Nanobody variants against a Bacteroidales nucleotidyltransferase domain

Target, a nucleotidyltransferase domain from Bacteroidales: MNRKELVKRLKYMIKSVAPNSQTILYGSEARGEAKQNSDIDILILVDKDTVSPMEEDVITAPIYDLEIETGTIISPIVMTRKAWEAAKRKTVFYYNVMKDGVLL

Starting nanobody, numbered sequentially along the chain: EVKLVESGGGLVQPGGSLRLSCAASGFISTLGWTGWYRQTPGKQRDLVADIEDDGNIDYGDSVKGRFTISRDNTKNTVYLQMNSLKPEDTAVYYCARWQALIFKLGLYWGQGTQVTVSS

Structure prediction before any mutation:
């Protein structure tokens, strides 16, 4: 399976399980530098005040099923939009995602 | 269950044009994409073009500028307009649809339509 197709599968699966979320592709895939065995790094911003571990699992479980099916490592991070905005200008992670990230 | 039926293939001279149609029936969601793939004997299926339900379009490098994908939602039909055809475009062309199911995506293929570009 080509990697462009896998990213598209992630986009629409996440929209199905979390309709009001925002998904940002970052890292080597977003920069166009990914190799065939590179991880796919995604940040999923949910439009909630808090997200429980159970709510996070609803989003990430089908992502891990895709990882098993395809043999491609997918590294999801789930955050609230509020937590993401609170990290603004405080972390290297925030800077790197904003520099290179691609909104799906 | 989704059923895809391709039509519009045939024999055409180099430089000619064809329009392929992919008619979809059954339950069609709004979370997915439909695409055209082509295959020559002994090779894997290659992406020709796809169109996401949100309108984003992608083309394979070898067809960019010559082929145009479009959609008519009133007919649940996706079209591939193929212009400036070359002998290397000769292949079986397949329509495929990915769409959201509960917590996964389903993949559906058509039966294929032959395109032959020859003098």
């Amino acid at each position: 399976m080509n990697r462009k197709e896998l990213v598209k599968r992630l986009k629409y699966m996440i929209k199905s399980v979390a309709p009001n979320s925002q998904t940002i592709l970052y890292g080597s895939e977003a920069r166009g530098e990914a190799k065939q065995n590179s991880d796919i790094d995604i940040l999923i911003l949910v439009d909630k005040d808090t997200v429980s571990p159970m709510e996070e699992d609803v989003i990430t479980a089908p992502i891990y099923d895709l990882e098993i099916e395809t043999g491609t490592i997918i590294s999801p991070i789930v955050m609230t939009r509020k937590a993401w905005e609170a990290a603004k200008r405080k972390t290297v992670f925030y800077y790197n995602v904003m520099k290179d990230g691609v909104l799906l | 269950e989704v059923k895809l039926v391709e039509s519009g293939g045939g024999l055409v001279q180099p430089g000619g044009s064809l329009r392929l149609s992919c008619a979809a029936s059954g339950f069609i969601s709004t979370l997915g994409w439909t695409g055209w793939y082509r295959q020559t004997p002994g090779k894997q299926r290659d992406l020709v073009a796809d169109i996401e339900d949100d309108g984003n379009i992608d083309y394979g490098d070898s067809v960019k500028g010559r082929f145009t994908i479009s959609r008519d939602n009133t007919k649940n039909t996706v079209y591939l307009q193929m212009n400036s055809l070359k002998p290397e475009d000769t292949a079986v062309y397949y329509c495929a649809r990915w769409q959201a199911l509960i917590f996964k995506l389903g993949l559906y293929w058509g039966q294929g339509t032959q395109v032959t570009v020859s003098s």

All structures and binding outcomes here are computer predictions, and none is a measurement.

1. The first design carries L107E in CDR3 and ranks about level with the starting nanobody. L107 has no consistent contact with the target, whereas the glutamate forms a salt bridge with target R9. Elsewhere, binder D54 loses its hydrogen bond to target Y12. The gain and the loss may offset each other, or the new ion pair may simply be worth little. The starting sequence remains the incumbent, the design on which the next swap is made.

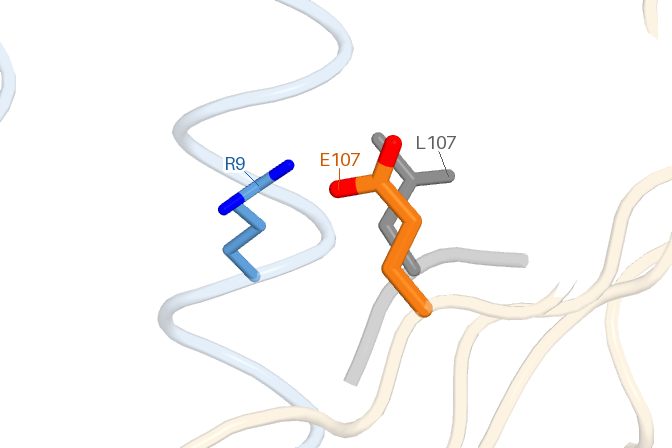
L107E beside target R9, with the old side chain in gray, the new one in orange and the target residue in blue. Each close-up shows one of several predicted models, with close polar atoms joined by dashes; the text follows the consensus of the predictions, so the two can differ.

2. E52F, in CDR2, is expected to reduce affinity sharply. In the incumbent, E52 lies against K8 and Y12 on a target helix, pairs with the charge of K11 and hydrogen-bonds to Y12. The phenylalanine design yields no reliable bound structure, so its contacts cannot be read. A phenyl ring can supply neither the salt bridge nor the hydrogen bond, which is a likely cause.

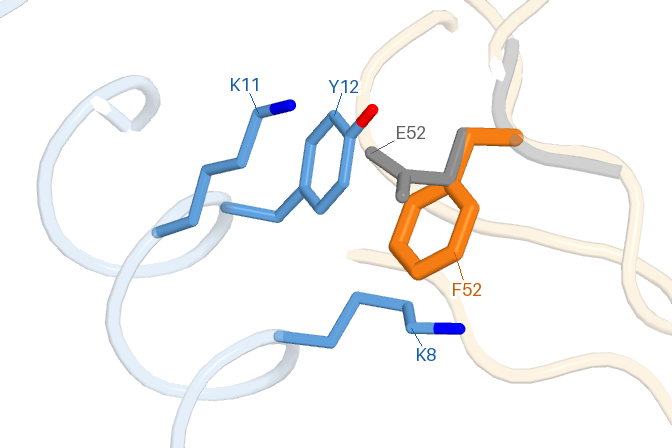
E52F laid onto the incumbent's pose, with target K8, K11 and Y12.

3. With E52T at the same position, the design ranks far worse than the incumbent. It cannot be placed on the target with confidence. Threonine can hydrogen-bond, but it is uncharged and probably too short to stand in for glutamate at target K11 and Y12. Polarity alone does not seem to be enough, and E52 stays.

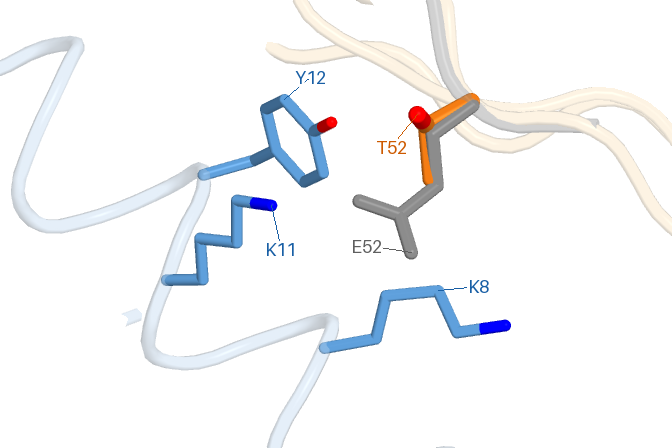
E52T overlaid on the incumbent's pose, near target K8, K11 and Y12.

4. The CDR3 swap F103G ranks better. The phenylalanine's contact with target V17 gives way to a hydrogen bond from the glycine backbone to target S16, and binder A100 now rests against target Y12. Glycine has no side chain and allows backbone angles that other residues disfavor, so it plausibly lets the loop settle closer to the helix. This design becomes the incumbent.

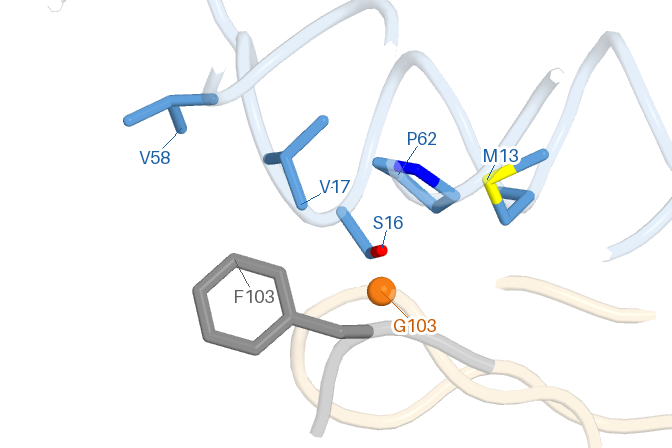
F103G among target M13, S16, V17, V58 and P62.

5. G32L, in CDR1, ranks worse than the new incumbent. Glycine and leucine alike only graze target Y12, and the differences appear around them. Binder L31 loses its packing against Y12 and binder D54 loses its hydrogen bond to it, while binder D53 picks up both kinds of contact. The added bulk seems to shift the loops into a less favorable arrangement around the tyrosine, and G32 is retained.

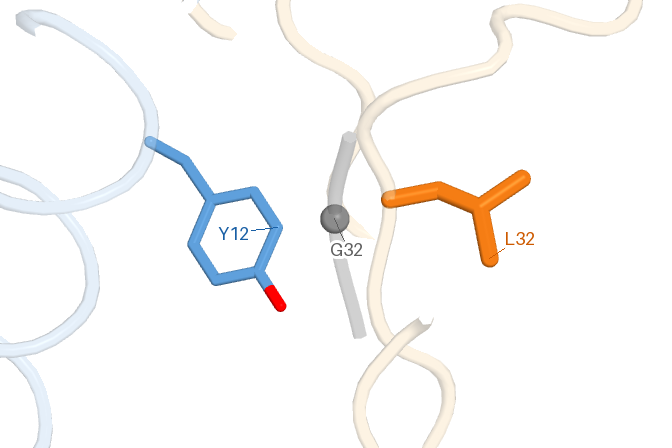
G32L next to target Y12.

6. For W98S, in CDR3, the expectation is a large reduction in affinity. The incumbent's tryptophan lies across target E5 and R9, while the serine design has no trustworthy docked arrangement. An indole offers a broad, flat face to the long side chains of glutamate and arginine. Serine is presumably much too small to replace that surface, and the swap is dropped.

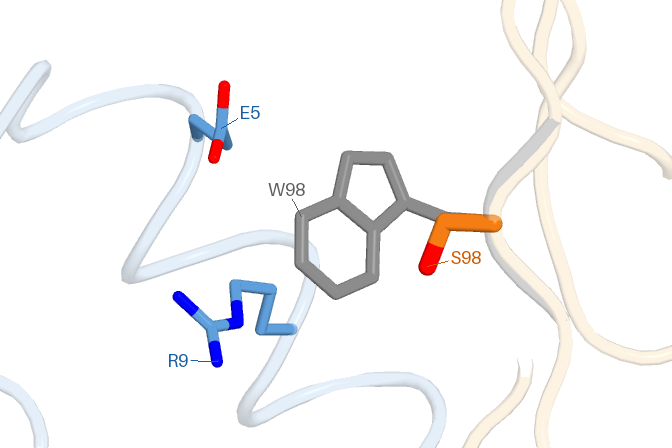
W98S superimposed on the incumbent's pose, with target E5 and R9.

7. W33F, in CDR1, is expected to enhance affinity. The tryptophan sits against target K8, R9 and Y12, and the phenylalanine keeps these contacts while also meeting target E5. The smaller ring may fit more neatly among the helix side chains while still giving their hydrocarbon portions an aromatic surface. The swap is carried forward, making W33F/F103G the incumbent.

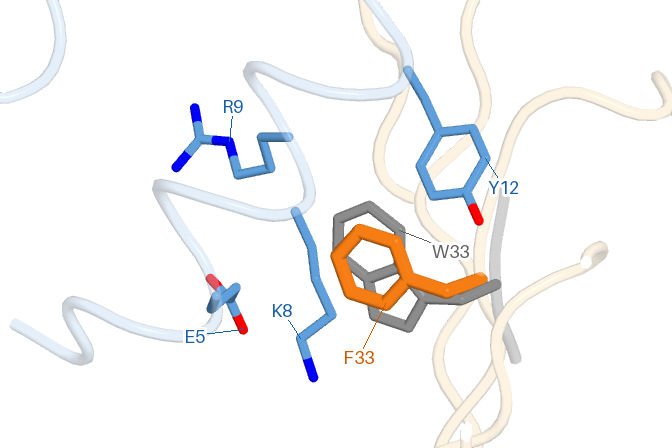
W33F with target E5, K8, R9 and Y12.

8. The design with W98F in CDR3 ranks worse. In the current incumbent, W98 packs against target E5 and R9 and also donates a hydrogen bond to E5. Phenylalanine keeps only the R9 contact, in line with its smaller ring and lack of an NH group. Binder D58 gains packing against target K4, but this apparently does not make up the difference, so W98 remains.

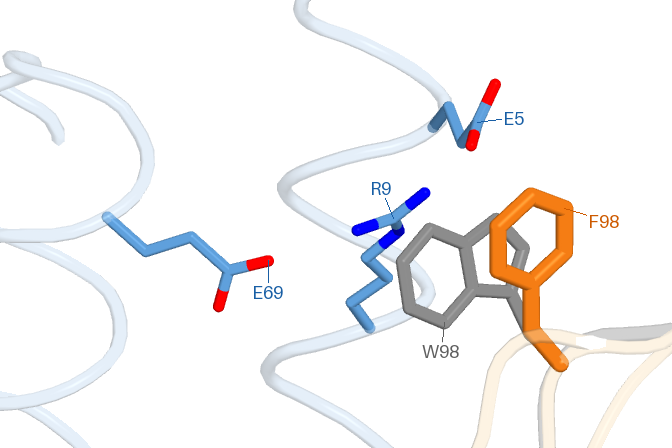
W98F with target E5, R9 and E69.

9. Swap F33K, in CDR1, ranks far worse than the incumbent. F33 nestles among target E5, K8, R9 and Y12, and with lysine there the prediction settles on no dependable complex. Although lysine could in principle pair with E5, it removes the ring and would bring a positive charge close to K8 and R9. Lost packing and repulsion are both plausible causes.

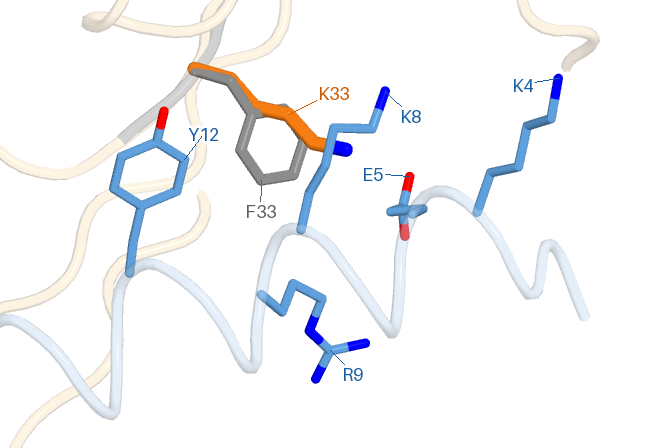
F33K laid onto the incumbent's pose, with target K4, E5, K8, R9 and Y12.

10. L101Y, in CDR3, leaves the ranking essentially unchanged. Leucine makes only glancing contact with target S16, and tyrosine does no more despite its ring and hydroxyl. The position appears to lie at the margin of the interface, where the larger side chain is tolerated but finds little to do. The incumbent keeps L101.

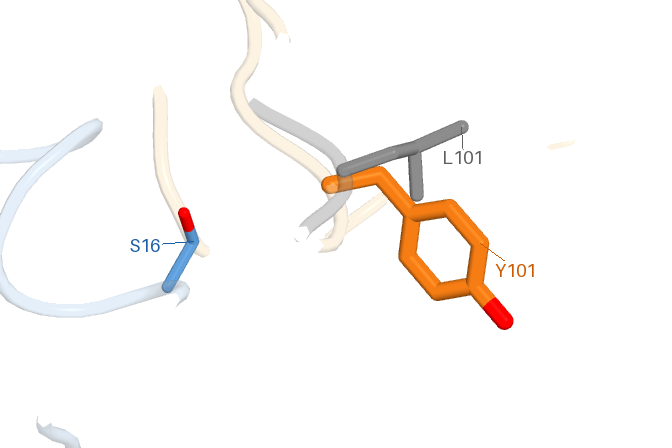
L101Y beside target S16.

11. The CDR2 swap E52D is expected to reduce affinity greatly. Aspartate preserves the salt bridge to target K11 and both the hydrogen bond and the packing with target Y12, losing only the contact with target K8. That modest change does not fully explain so large a drop. One possibility is that a side chain shorter by a methylene reaches the same partners only with strained geometry. E52 is kept.

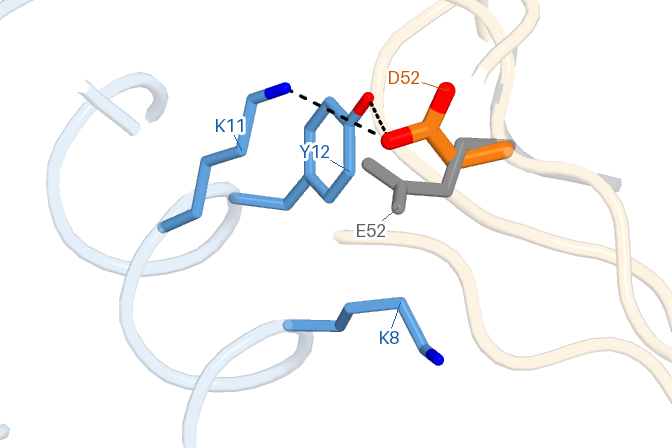
E52D with target K8, K11 and Y12.

12. With L105G in CDR3, the design ranks better. The leucine leans on target R9 and M13, whereas the glycine only brushes M13. Binder W98 and A100 both come into contact with M13, while packing is lost between binder F33 and target Y12 and between W98 and target E5. Removing the leucine may let the rest of CDR3 close around the methionine, although the contacts alone do not show why the trade is favorable. W33F/F103G/L105G is now the incumbent.

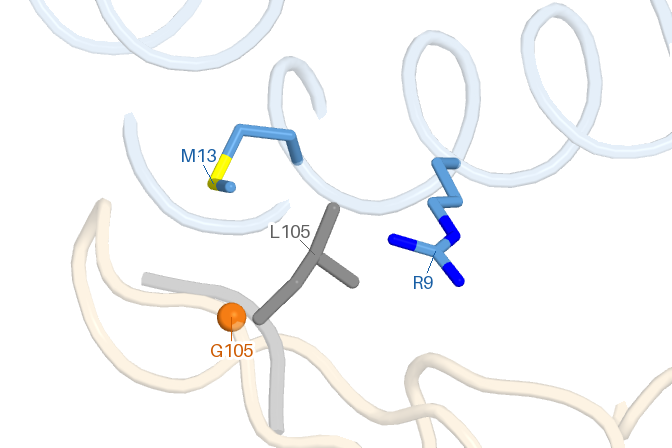
L105G near target R9 and M13.

13. W98L, also in CDR3, ranks far worse. In this incumbent the tryptophan covers target R9 and M13, and the leucine design gives no credible binding mode. Hydrophobic character alone therefore seems insufficient. Taken with the large loss for serine and the more moderate one for phenylalanine, the result suggests that the position needs a broad aromatic face. The tryptophan stays.

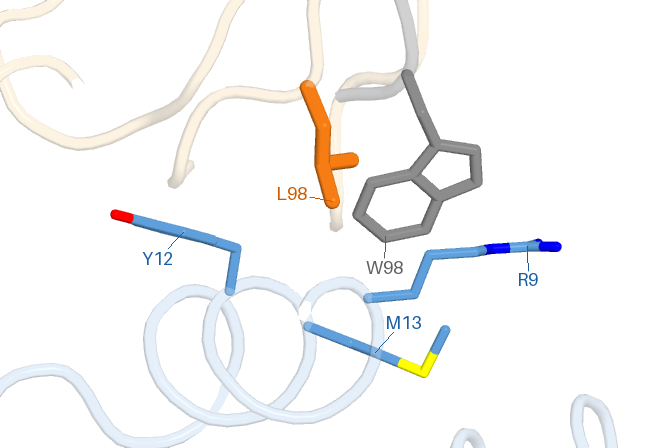
W98L with target R9, Y12 and M13.

14. Introducing D54Q into CDR2 is expected to reduce affinity. The aspartate forms a salt bridge with target K11 and a hydrogen bond with target Y12. Glutamine keeps the same neighbors, but makes a neutral hydrogen bond to K11 and merely rests against Y12. A negative charge probably suits this lysine-rich part of the helix better than an amide does, and the incumbent stands.

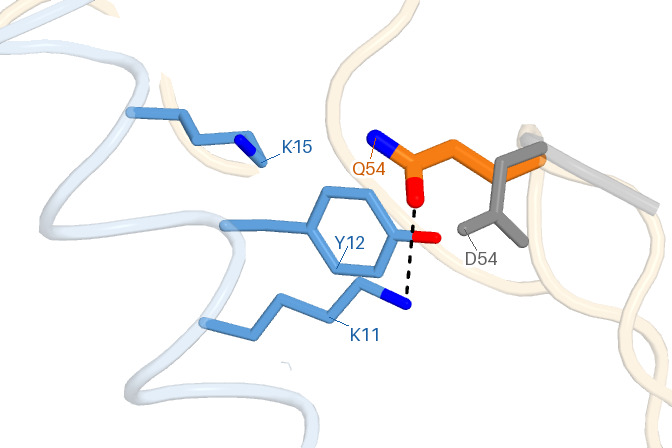
D54Q with target K11, Y12 and K15.

15. The design carrying L31I in CDR1 ranks far worse. L31 fits against target Y12, K15 and S16, while the isoleucine design has too uncertain a placement for contacts to be assigned. The two residues are isomers, so shape is the likely issue. Isoleucine branches next to the backbone, which may crowd the loop or keep the side chain from filling the same space. L31 is retained.

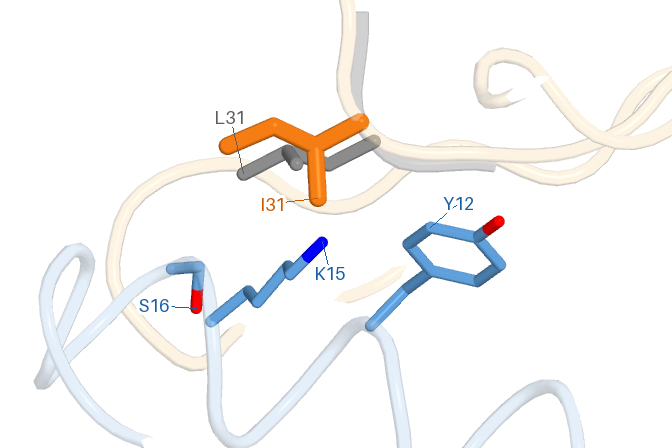
L31I with target Y12, K15 and S16.

16. E52Y, in CDR2, is expected to reduce affinity by a wide margin. The glutamate engages target K8, K11 and Y12 as before, and no convincing complex emerges with tyrosine. Its hydroxyl can hydrogen-bond, but sits at the end of a rigid, uncharged ring. With phenylalanine, threonine and aspartate also ranking far worse, the position seems to need both the charge and the reach of glutamate.

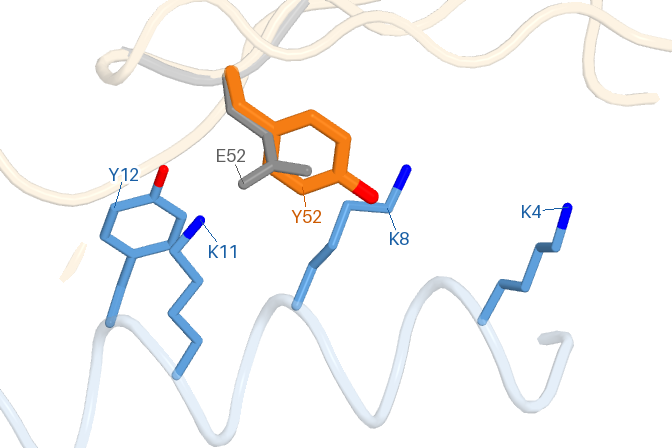
E52Y overlaid on the incumbent's pose, with target K4, K8, K11 and Y12.

17. The CDR1 swap F33Y ranks about the same as the incumbent. F33 lies against target E5, K8 and R9. Tyrosine keeps the K8 packing and meets E5 and R9 through hydrogen bonds instead, and binder D58 gains a salt bridge with target K8. The new polar contacts may only repay the lost packing and the cost of stripping water from the hydroxyl. F33 stays in place.

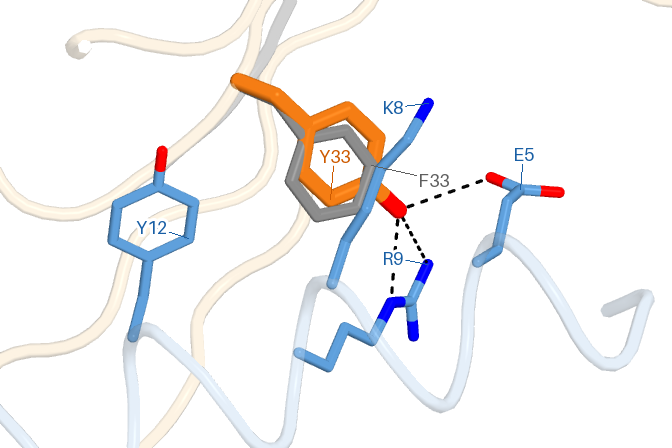
F33Y with target E5, K8, R9 and Y12.

18. N56D, in CDR2, makes no appreciable difference to predicted affinity. The asparagine scarcely reaches target K11, while the aspartate forms a salt bridge with it. Binder E52 and D54 already pair with that lysine, so another carboxylate probably has little left to contribute. The swap is not carried forward.

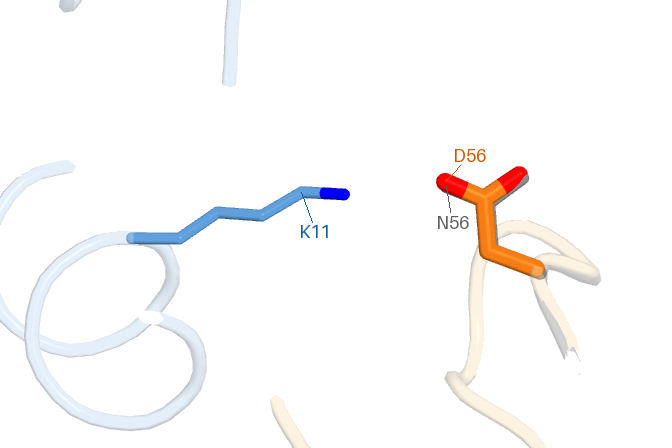
N56D beside target K11.

The best design overall is W33F/F103G/L105G, which ranks far better than the starting nanobody and has a confidently predicted interface.

Final sequence: EVKLVESGGGLVQPGGSLRLSCAASGFISTLGFTGWYRQTPGKQRDLVADIEDDGNIDYGDSVKGRFTISRDNTKNTVYLQMNSLKPEDTAVYYCARWQALIGKGGLYWGQGTQVTVSS

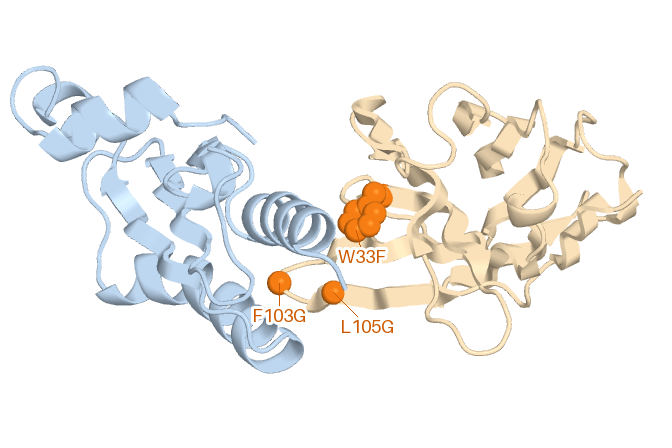
The whole final complex, with the target in pale blue, the binder in pale orange and the changes W33F/F103G/L105G as orange spheres.

The predictions favor a binder that covers the target's helical stretch from K4 to S16 and meets K4, K8 and K11 with acidic CDR2 side chains. Binder D58 pairs with target K4 and binder D50 with target K8, though neither position is varied here, while binder E52 and D54 engage target K11 and Y12. Position 52 strongly prefers glutamate, even over aspartate, and position 54 prefers aspartate to glutamine.

Alongside these charges, the predictions favor closely fitted packing. That means leucine at binder 31 against target Y12, K15 and S16, phenylalanine or tyrosine at binder 33 against target E5, K8 and R9, and tryptophan at binder 98 over target R9 and M13. Glycine is preferred to the original bulky residues at CDR3 positions 103 and 105. With both in place, the binder backbone hydrogen-bonds to target S16 and binder A100 lies against target Y12 and M13. The binder's framework Y37 adds a modelled hydrogen bond to target E5, whose value is untested.

The changes to avoid, by these predictions, are lysine at binder 33, a smaller side chain at 98, isoleucine at 31, leucine's bulk at 32, and any loss of charge at 52 or 54. Extra salt bridges from positions 56 and 107 are tolerated, but bring no expected gain in affinity.